The target was a GTP binding protein from Scleractinia, possibly a single domain of it.

Target sequence: MVLTDPVQKPRSCLGFWADVFLLFHTTSISKRFQATVYIGNVIQTAVIEEMNKDSLRTGQRAKVRFRFIKQPEYIRQGSRIFFREGHTKGVGQVLNVIIHNPDTDR

Starting minibinder sequence: ESLIEILREIRRVLRNMGEEQLVMLVENIIDFYEENGERRISVFIEFLEDLYDLIEDKDDEKLKKLVEKLKAAIKELKKMQ

Backbone model:
């Protein structure tokens, strides 16, 4: 049965929590902000779905939950993040990965 | 001499200045290069330009010299595209 899933294979994720810091001048960012995210080999647009503040301005830090909008990606906890959109730039670090488990997503 | 050595020197100077968030950016750039090599050179150049824009105005003598080296390295990389 091919559904004996190779359990040792890494699972992809659509979402991850990150600790981020906004580097460049901009007005502010909030939930639903989209940016290109760079994590190692991963380059994809992600959207902020949750944030522990109402808005984030230059020089501030927040915990945010990103979700990739095109496809799942393999991301490791502790990986460094760069994100960019227009003049907005920020850095961060992956806090934890939200793994989509097909068996529990019913 | 090498671009990675220039970046490590920039990181050291920025850390000494207490610029920890810029240190994180430099670390991201180094990580990106080590993960991707020259496969994504145009993205690497964009990262280097972002770093340059963020540090060019800093008033530190060691950093000013490194900024000039970074600018020259970016120019050379752009010729290779």
């Amino acid at each position: 049965m091919v559904l004996t899933d190779p359990v040792q294979k890494p699972r992809s994720c659509l979402g991850f929590w990150a600790d981020v810091f906004l580097l460049f001048h901009t007005t502010s960012i909030s939930k639903r902000f989209q940016a290109t995210v760079y994590i190692g080999n991963v380059i994809q647009t992600a959207v902020i779905e949750e944030m522990n503040k109402d808005s984030l301005r230059t020089g501030q830090r927040a915990k945010v939950r990103f979700r990739f909008i095109k496809q799942p990606e393999y991301i490791r906890q502790g990986s460094r993040i760069f994100f960019r959109e227009g003049h907005t730039k920020g850095v961060g670090q992956v806090l934890n990965v939200i793994i989509h488990n097909p068996d529990t997503d019913r | 001499e090498s671009l990675i050595e220039i970046l490590r020197e920039i990181r050291r100077v920025l850390r000494n200045m207490g610029e920890e968030q810029l240190v994180m950016l430099v670390e991201n750039i180094i990580d990106f290069y080590e993960e991707n090599g020259e496969r994504r050179i145009s993205v690497f150049i964009e990262f280097l330009e972002d770093l340059y824009d963020l540090i060019e105005d800093k008033d530190d003598e060691k950093l000013k010299k490194l900024v000039e080296k970074l600018k020259a390295a970016i120019k050379e990389l752009k010729k290779m595209q």

Every structure and binding outcome described here was computed, and none was measured in an experiment.

With L25K+R39H included, the binder was predicted to fall far short of the starting design, which remained the parent sequence. Binder L25, on helix 2, had packed against target L23, F82 and V91, whereas loop residue R39 had no steady target contact. The variant could not be placed reliably on the target. Burying a charged lysine in a hydrophobic patch was the likelier cause, although neither edit was tested alone.

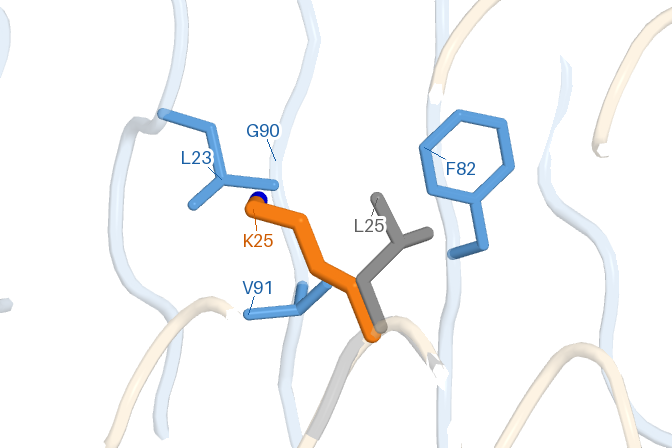
L25K laid onto the parent's pose, with the old side chain in gray, the new one in orange and target L23, F82, G90 and V91 in blue. Here and below, any dashes link polar atoms that lie close in one sampled model; a bond that most other predictions lack is treated as absent in the text.

The next variant was N36F+E46P, and its modelled hold on the target was far looser. Binder N36, on helix 2, had rested against target N41, and E46, on helix 3, had formed a salt bridge with target R84. No dependable binding mode emerged. Proline removes that charge and tends to disrupt helices, but the bulky phenylalanine may also have contributed.

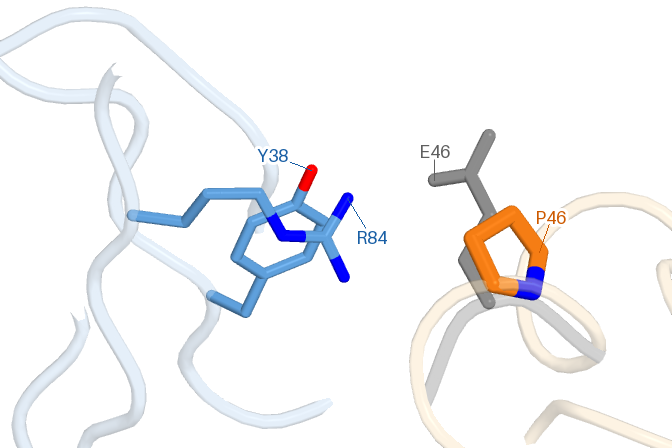
E46P laid onto the parent's pose, with target Y38 and R84.

The V13A variant showed essentially unchanged predicted binding and was not retained. Neither valine nor alanine at this helix 1 position made steady contact with the target, which probably explained why the smaller side chain was tolerated.

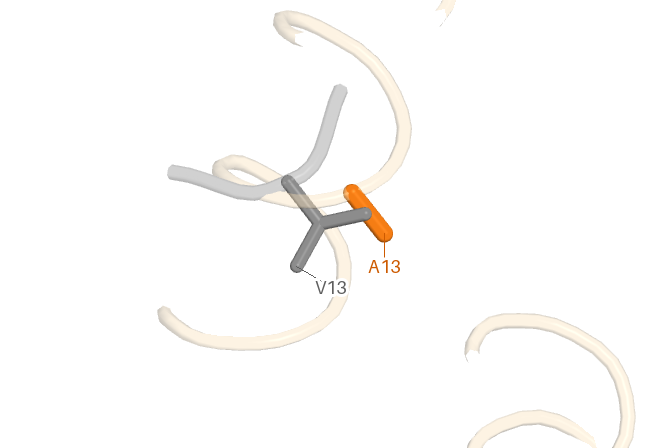
V13A, with no target residue close enough to be drawn.

With E35R in place, the modelled binder appeared to match the parent sequence, which was kept. Binder E35, on helix 2, had only grazed target loop residues G40 and N41, while the arginine packed against G40. Reversing the charge at this peripheral site brought no evident benefit by itself.

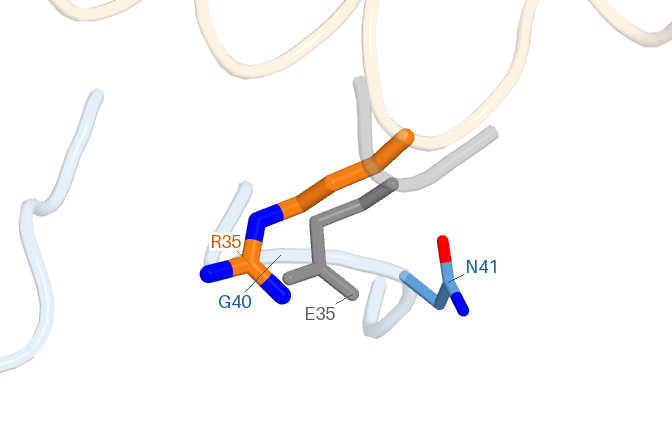
E35R beside target G40 and N41.

For F47L, no appreciable effect on affinity was expected, and the edit was not carried forward. Leucine at this helix 3 position packed against target Y38 and F82, as phenylalanine had. Elsewhere, binder F32 gained contact with target I43, and binder L25 lost contact with target V91. A branched hydrophobic side chain thus seemed an adequate substitute for the aromatic ring.

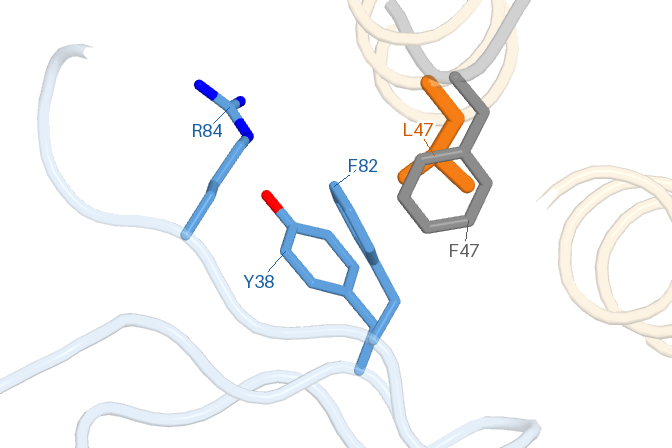
F47L with target Y38, F82 and R84.

When D50M was included, the binder was predicted to underperform the parent sequence. Binder D50, on helix 3, had formed salt bridges with target R84 and K89 and had also packed against the lysine. With methionine, the binder's position on the target became uncertain, plausibly because a neutral side chain could not pair with these positive charges.

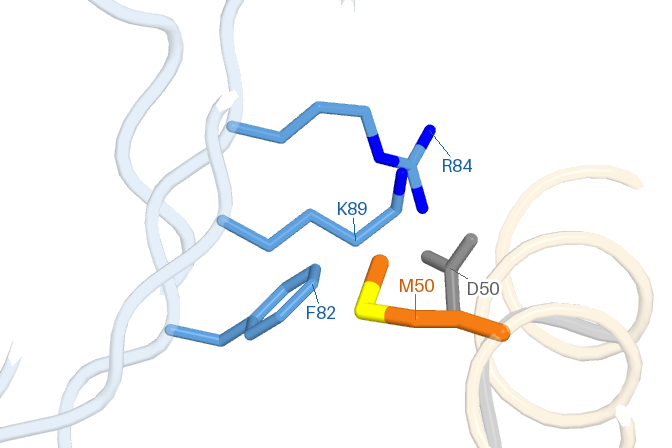
D50M laid onto the parent's pose, with target F82, R84 and K89.

The edits E35R+V43T gave a tighter predicted hold, and this variant became the parent sequence. Binder R35 again packed against target G40. On helix 3, V43 had contacted target Y38 and I43, whereas threonine kept only Y38. Elsewhere, binder Q21 gained a hydrogen bond to target R61 and binder F47 reached target R84, while binder N28 lost its hydrogen bond to the backbone of target I81. Since E35R alone had been neutral, the gain probably required V43T, either by itself or together with the arginine. The contacts did not make clear why the more polar threonine would help.

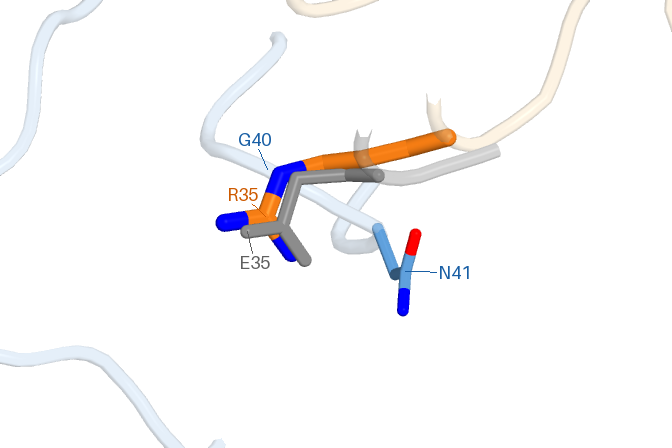
E35R in the E35R+V43T variant, with target G40 and N41.

The E27D+D50E variant showed greatly reduced binding in the prediction, with no convincing placement on the target. Binder E27, on helix 2, had packed against target R80 and formed a salt bridge with it, while binder D50 had paired with target R84 and K89. Both edits preserved charge, but one shortened the side chain and the other lengthened it. This suggested that reach mattered at one or both positions.

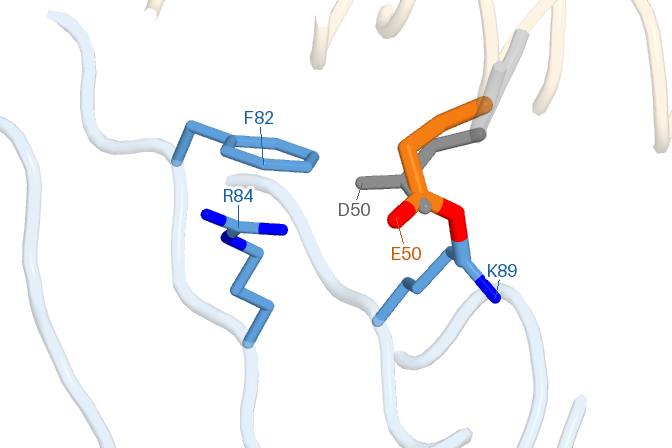
D50E with target F82, R84 and K89.

With F32L+F47D in place, the modelled binder appeared weaker than the parent sequence. Binder position 32, on helix 2, exchanged contact with target I43 for Y38 and F82. Binder F47 had packed against target Y38, F82 and R84, whereas aspartate lay against F82 and K89 and formed salt bridges with R84 and K89. Binder T43 and D50 gained contacts with target R84 and F24, respectively, but binder Q21 lost its bond to target R61, and binder E27 and N28 stopped packing against target R80. The new salt bridges may not have repaid the cost of placing a charge on an aromatic surface, though the two edits were not separated.

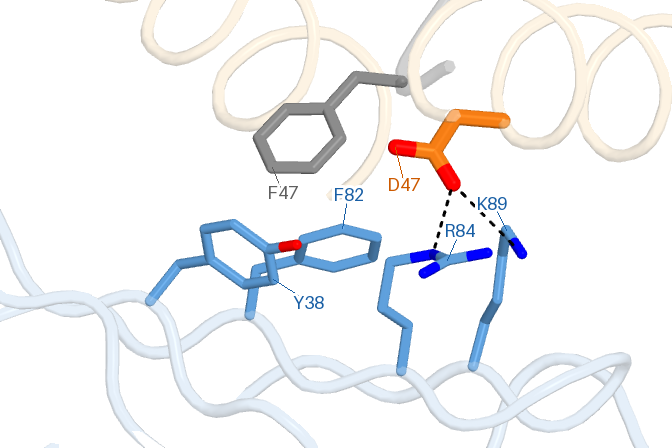
F47D with target Y38, F82, R84 and K89.

The expected effect of R40F on affinity was strongly detrimental. Binder R40, in the loop before helix 3, had lain against target I43, and the variant yielded no trustworthy complex. A rigid aromatic ring may have suited this loop less well than flexible, charged arginine, but the original contact hardly accounted for so large a loss.

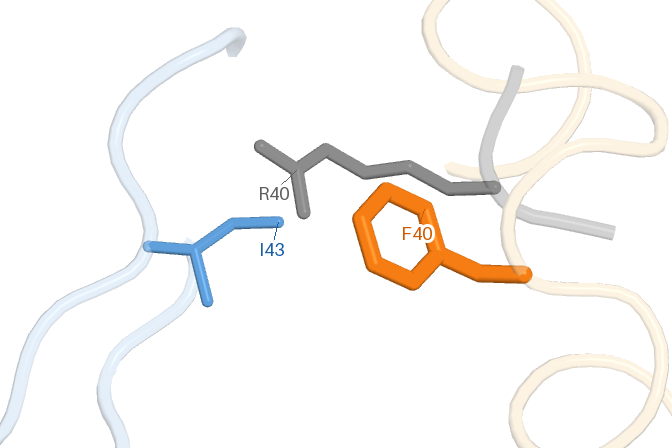
R40F beside target I43.

Once Q21H was included, the binder was predicted to outbind the parent sequence, and the edit was carried forward. Binder Q21, on helix 2, had packed against target F21 and hydrogen bonded to target R61. Histidine gave up that bond, kept the F21 contact and added target V91. Its flat ring probably fitted this hydrophobic surface better than the glutamine amide did.

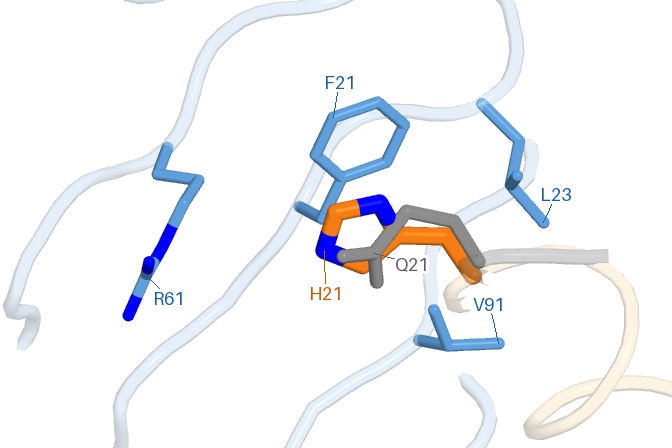
Q21H with target F21, L23, R61 and V91.

The next edit was F47M, and the computed hold on the target was looser. Phenylalanine had contacted target Y38, F82 and R84, but methionine retained only F82. A new hydrogen bond from binder R40 to the backbone of target N41 and new packing of binder D50 against target F82 did not compensate. The tolerated leucine had kept target Y38, whereas methionine and aspartate both lost it, suggesting that this contact mattered more than hydrophobicity alone.

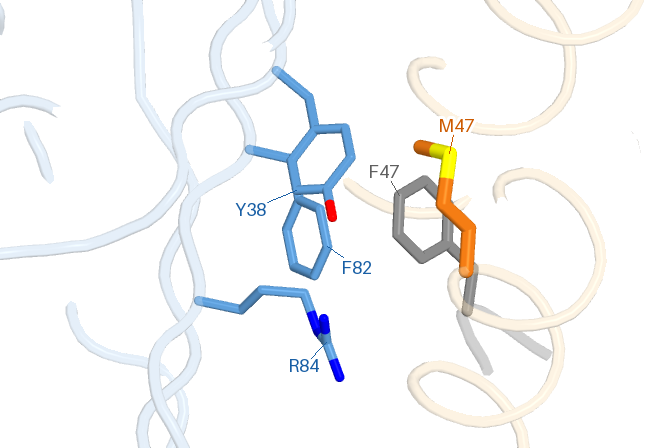
F47M with target Y38, F82 and R84.

The V26T variant showed reduced predicted binding. Neither residue at this helix 2 position touched the target steadily, so the contacts offered no explanation. The added hydroxyl might have disturbed the binder's own packing behind its interface residues L25 and E27.

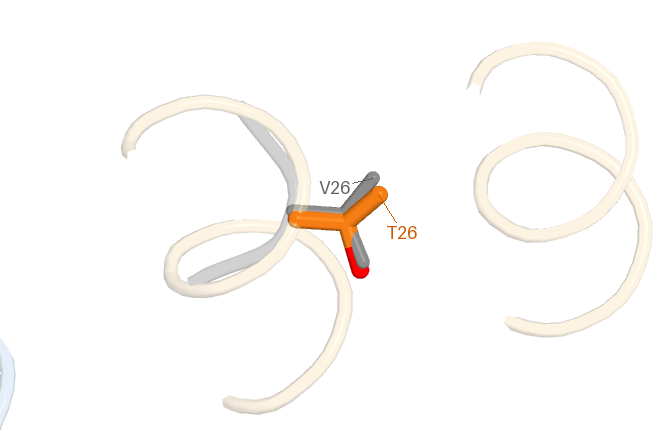
V26T, with no target residue near enough to be shown.

With R40Y+L54F in place, the modelled binder appeared to fall far behind the parent sequence. Tyrosine preserved the arginine's contact with target I43. On helix 3, binder L54 had packed against target L23 and K89, while phenylalanine kept only L23. Binder H21 also lost target V91, although binder N36 gained a hydrogen bond to the backbone of target G40. Either ring could have been responsible, and the earlier R40F result was consistent with a poor fit for aromatic residues in the binder's loop.

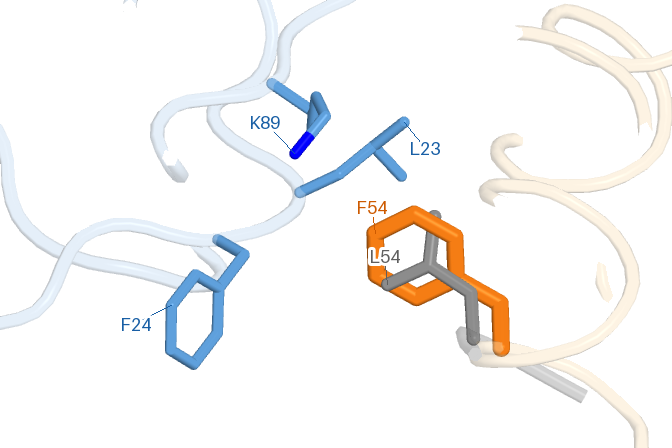
L54F with target L23, F24 and K89.

For L25R+D31T, the predicted effect on affinity was severely detrimental, and the bound arrangement could not be established. On helix 2, the edits replaced the leucine that had packed against target L23, F82 and V91 and the aspartate that had formed a salt bridge with target R80. As with L25K, a positive charge probably suited the hydrophobic patch poorly, but a second edit shared the possible blame in both cases.

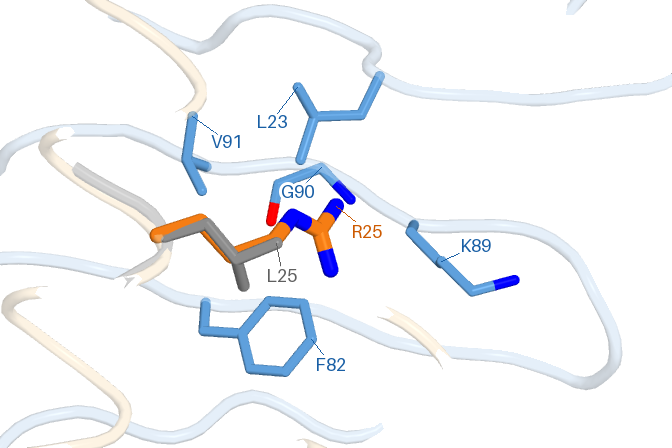
L25R laid onto the parent's pose, with target L23, F82, K89, G90 and V91.

With N28I included, the binder was expected to outbind the parent sequence, and the edit was retained. In that parent, binder N28 on helix 2 had touched target F82 and had regained its hydrogen bond to the backbone of target I81. Isoleucine could not make this bond and instead packed against target R80, F82 and V91. Extending the nonpolar cluster around binder L25 was apparently worth more than the polar contact.

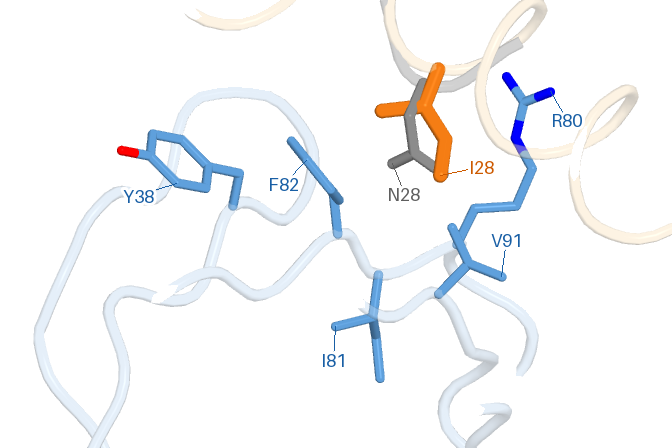
N28I with target Y38, R80, I81, F82 and V91.

The best design overall carried Q21H+N28I+E35R+V43T. It was predicted to bind far better than the starting design, and its interface was modelled with confidence.

Final sequence: ESLIEILREIRRVLRNMGEEHLVMLVEIIIDFYERNGERRISTFIEFLEDLYDLIEDKDDEKLKKLVEKLKAAIKELKKMQ

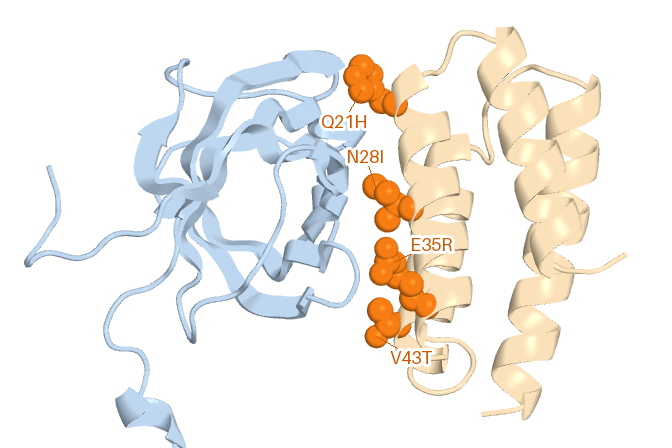
The whole final complex, with the target in pale blue, the binder in pale orange and the side chains that differ from the start as orange spheres.

Taken together, the predictions favored a binder whose helices 2 and 3 covered the hydrophobic face of the target's strands. On helix 2, this meant histidine at position 21 against target F21 and V91, with nonpolar L22, M24, L25 and I28 over target L23, F82, V91 and G92. On helix 3, it meant phenylalanine or leucine at position 47, reaching both target Y38 and F82, and leucine at position 54 against target L23 and K89. Threonine at position 43, against target Y38, was favored in the company of binder R35.

Around this patch, the predictions favored acidic residues matched to the target's basic ones: binder E27 with target R80, binder E46 with target R84, and binder D50 with target R84 and K89. Arginine was preferred at binder position 40, beside target I43. Predicted binding fell in variants that removed or resized those acids, placed a charge at binder position 25 or 47, or introduced an aromatic ring at 40 or 54, although much of that evidence came from paired edits. Methionine at 47 and threonine at 26 were each disfavored on their own.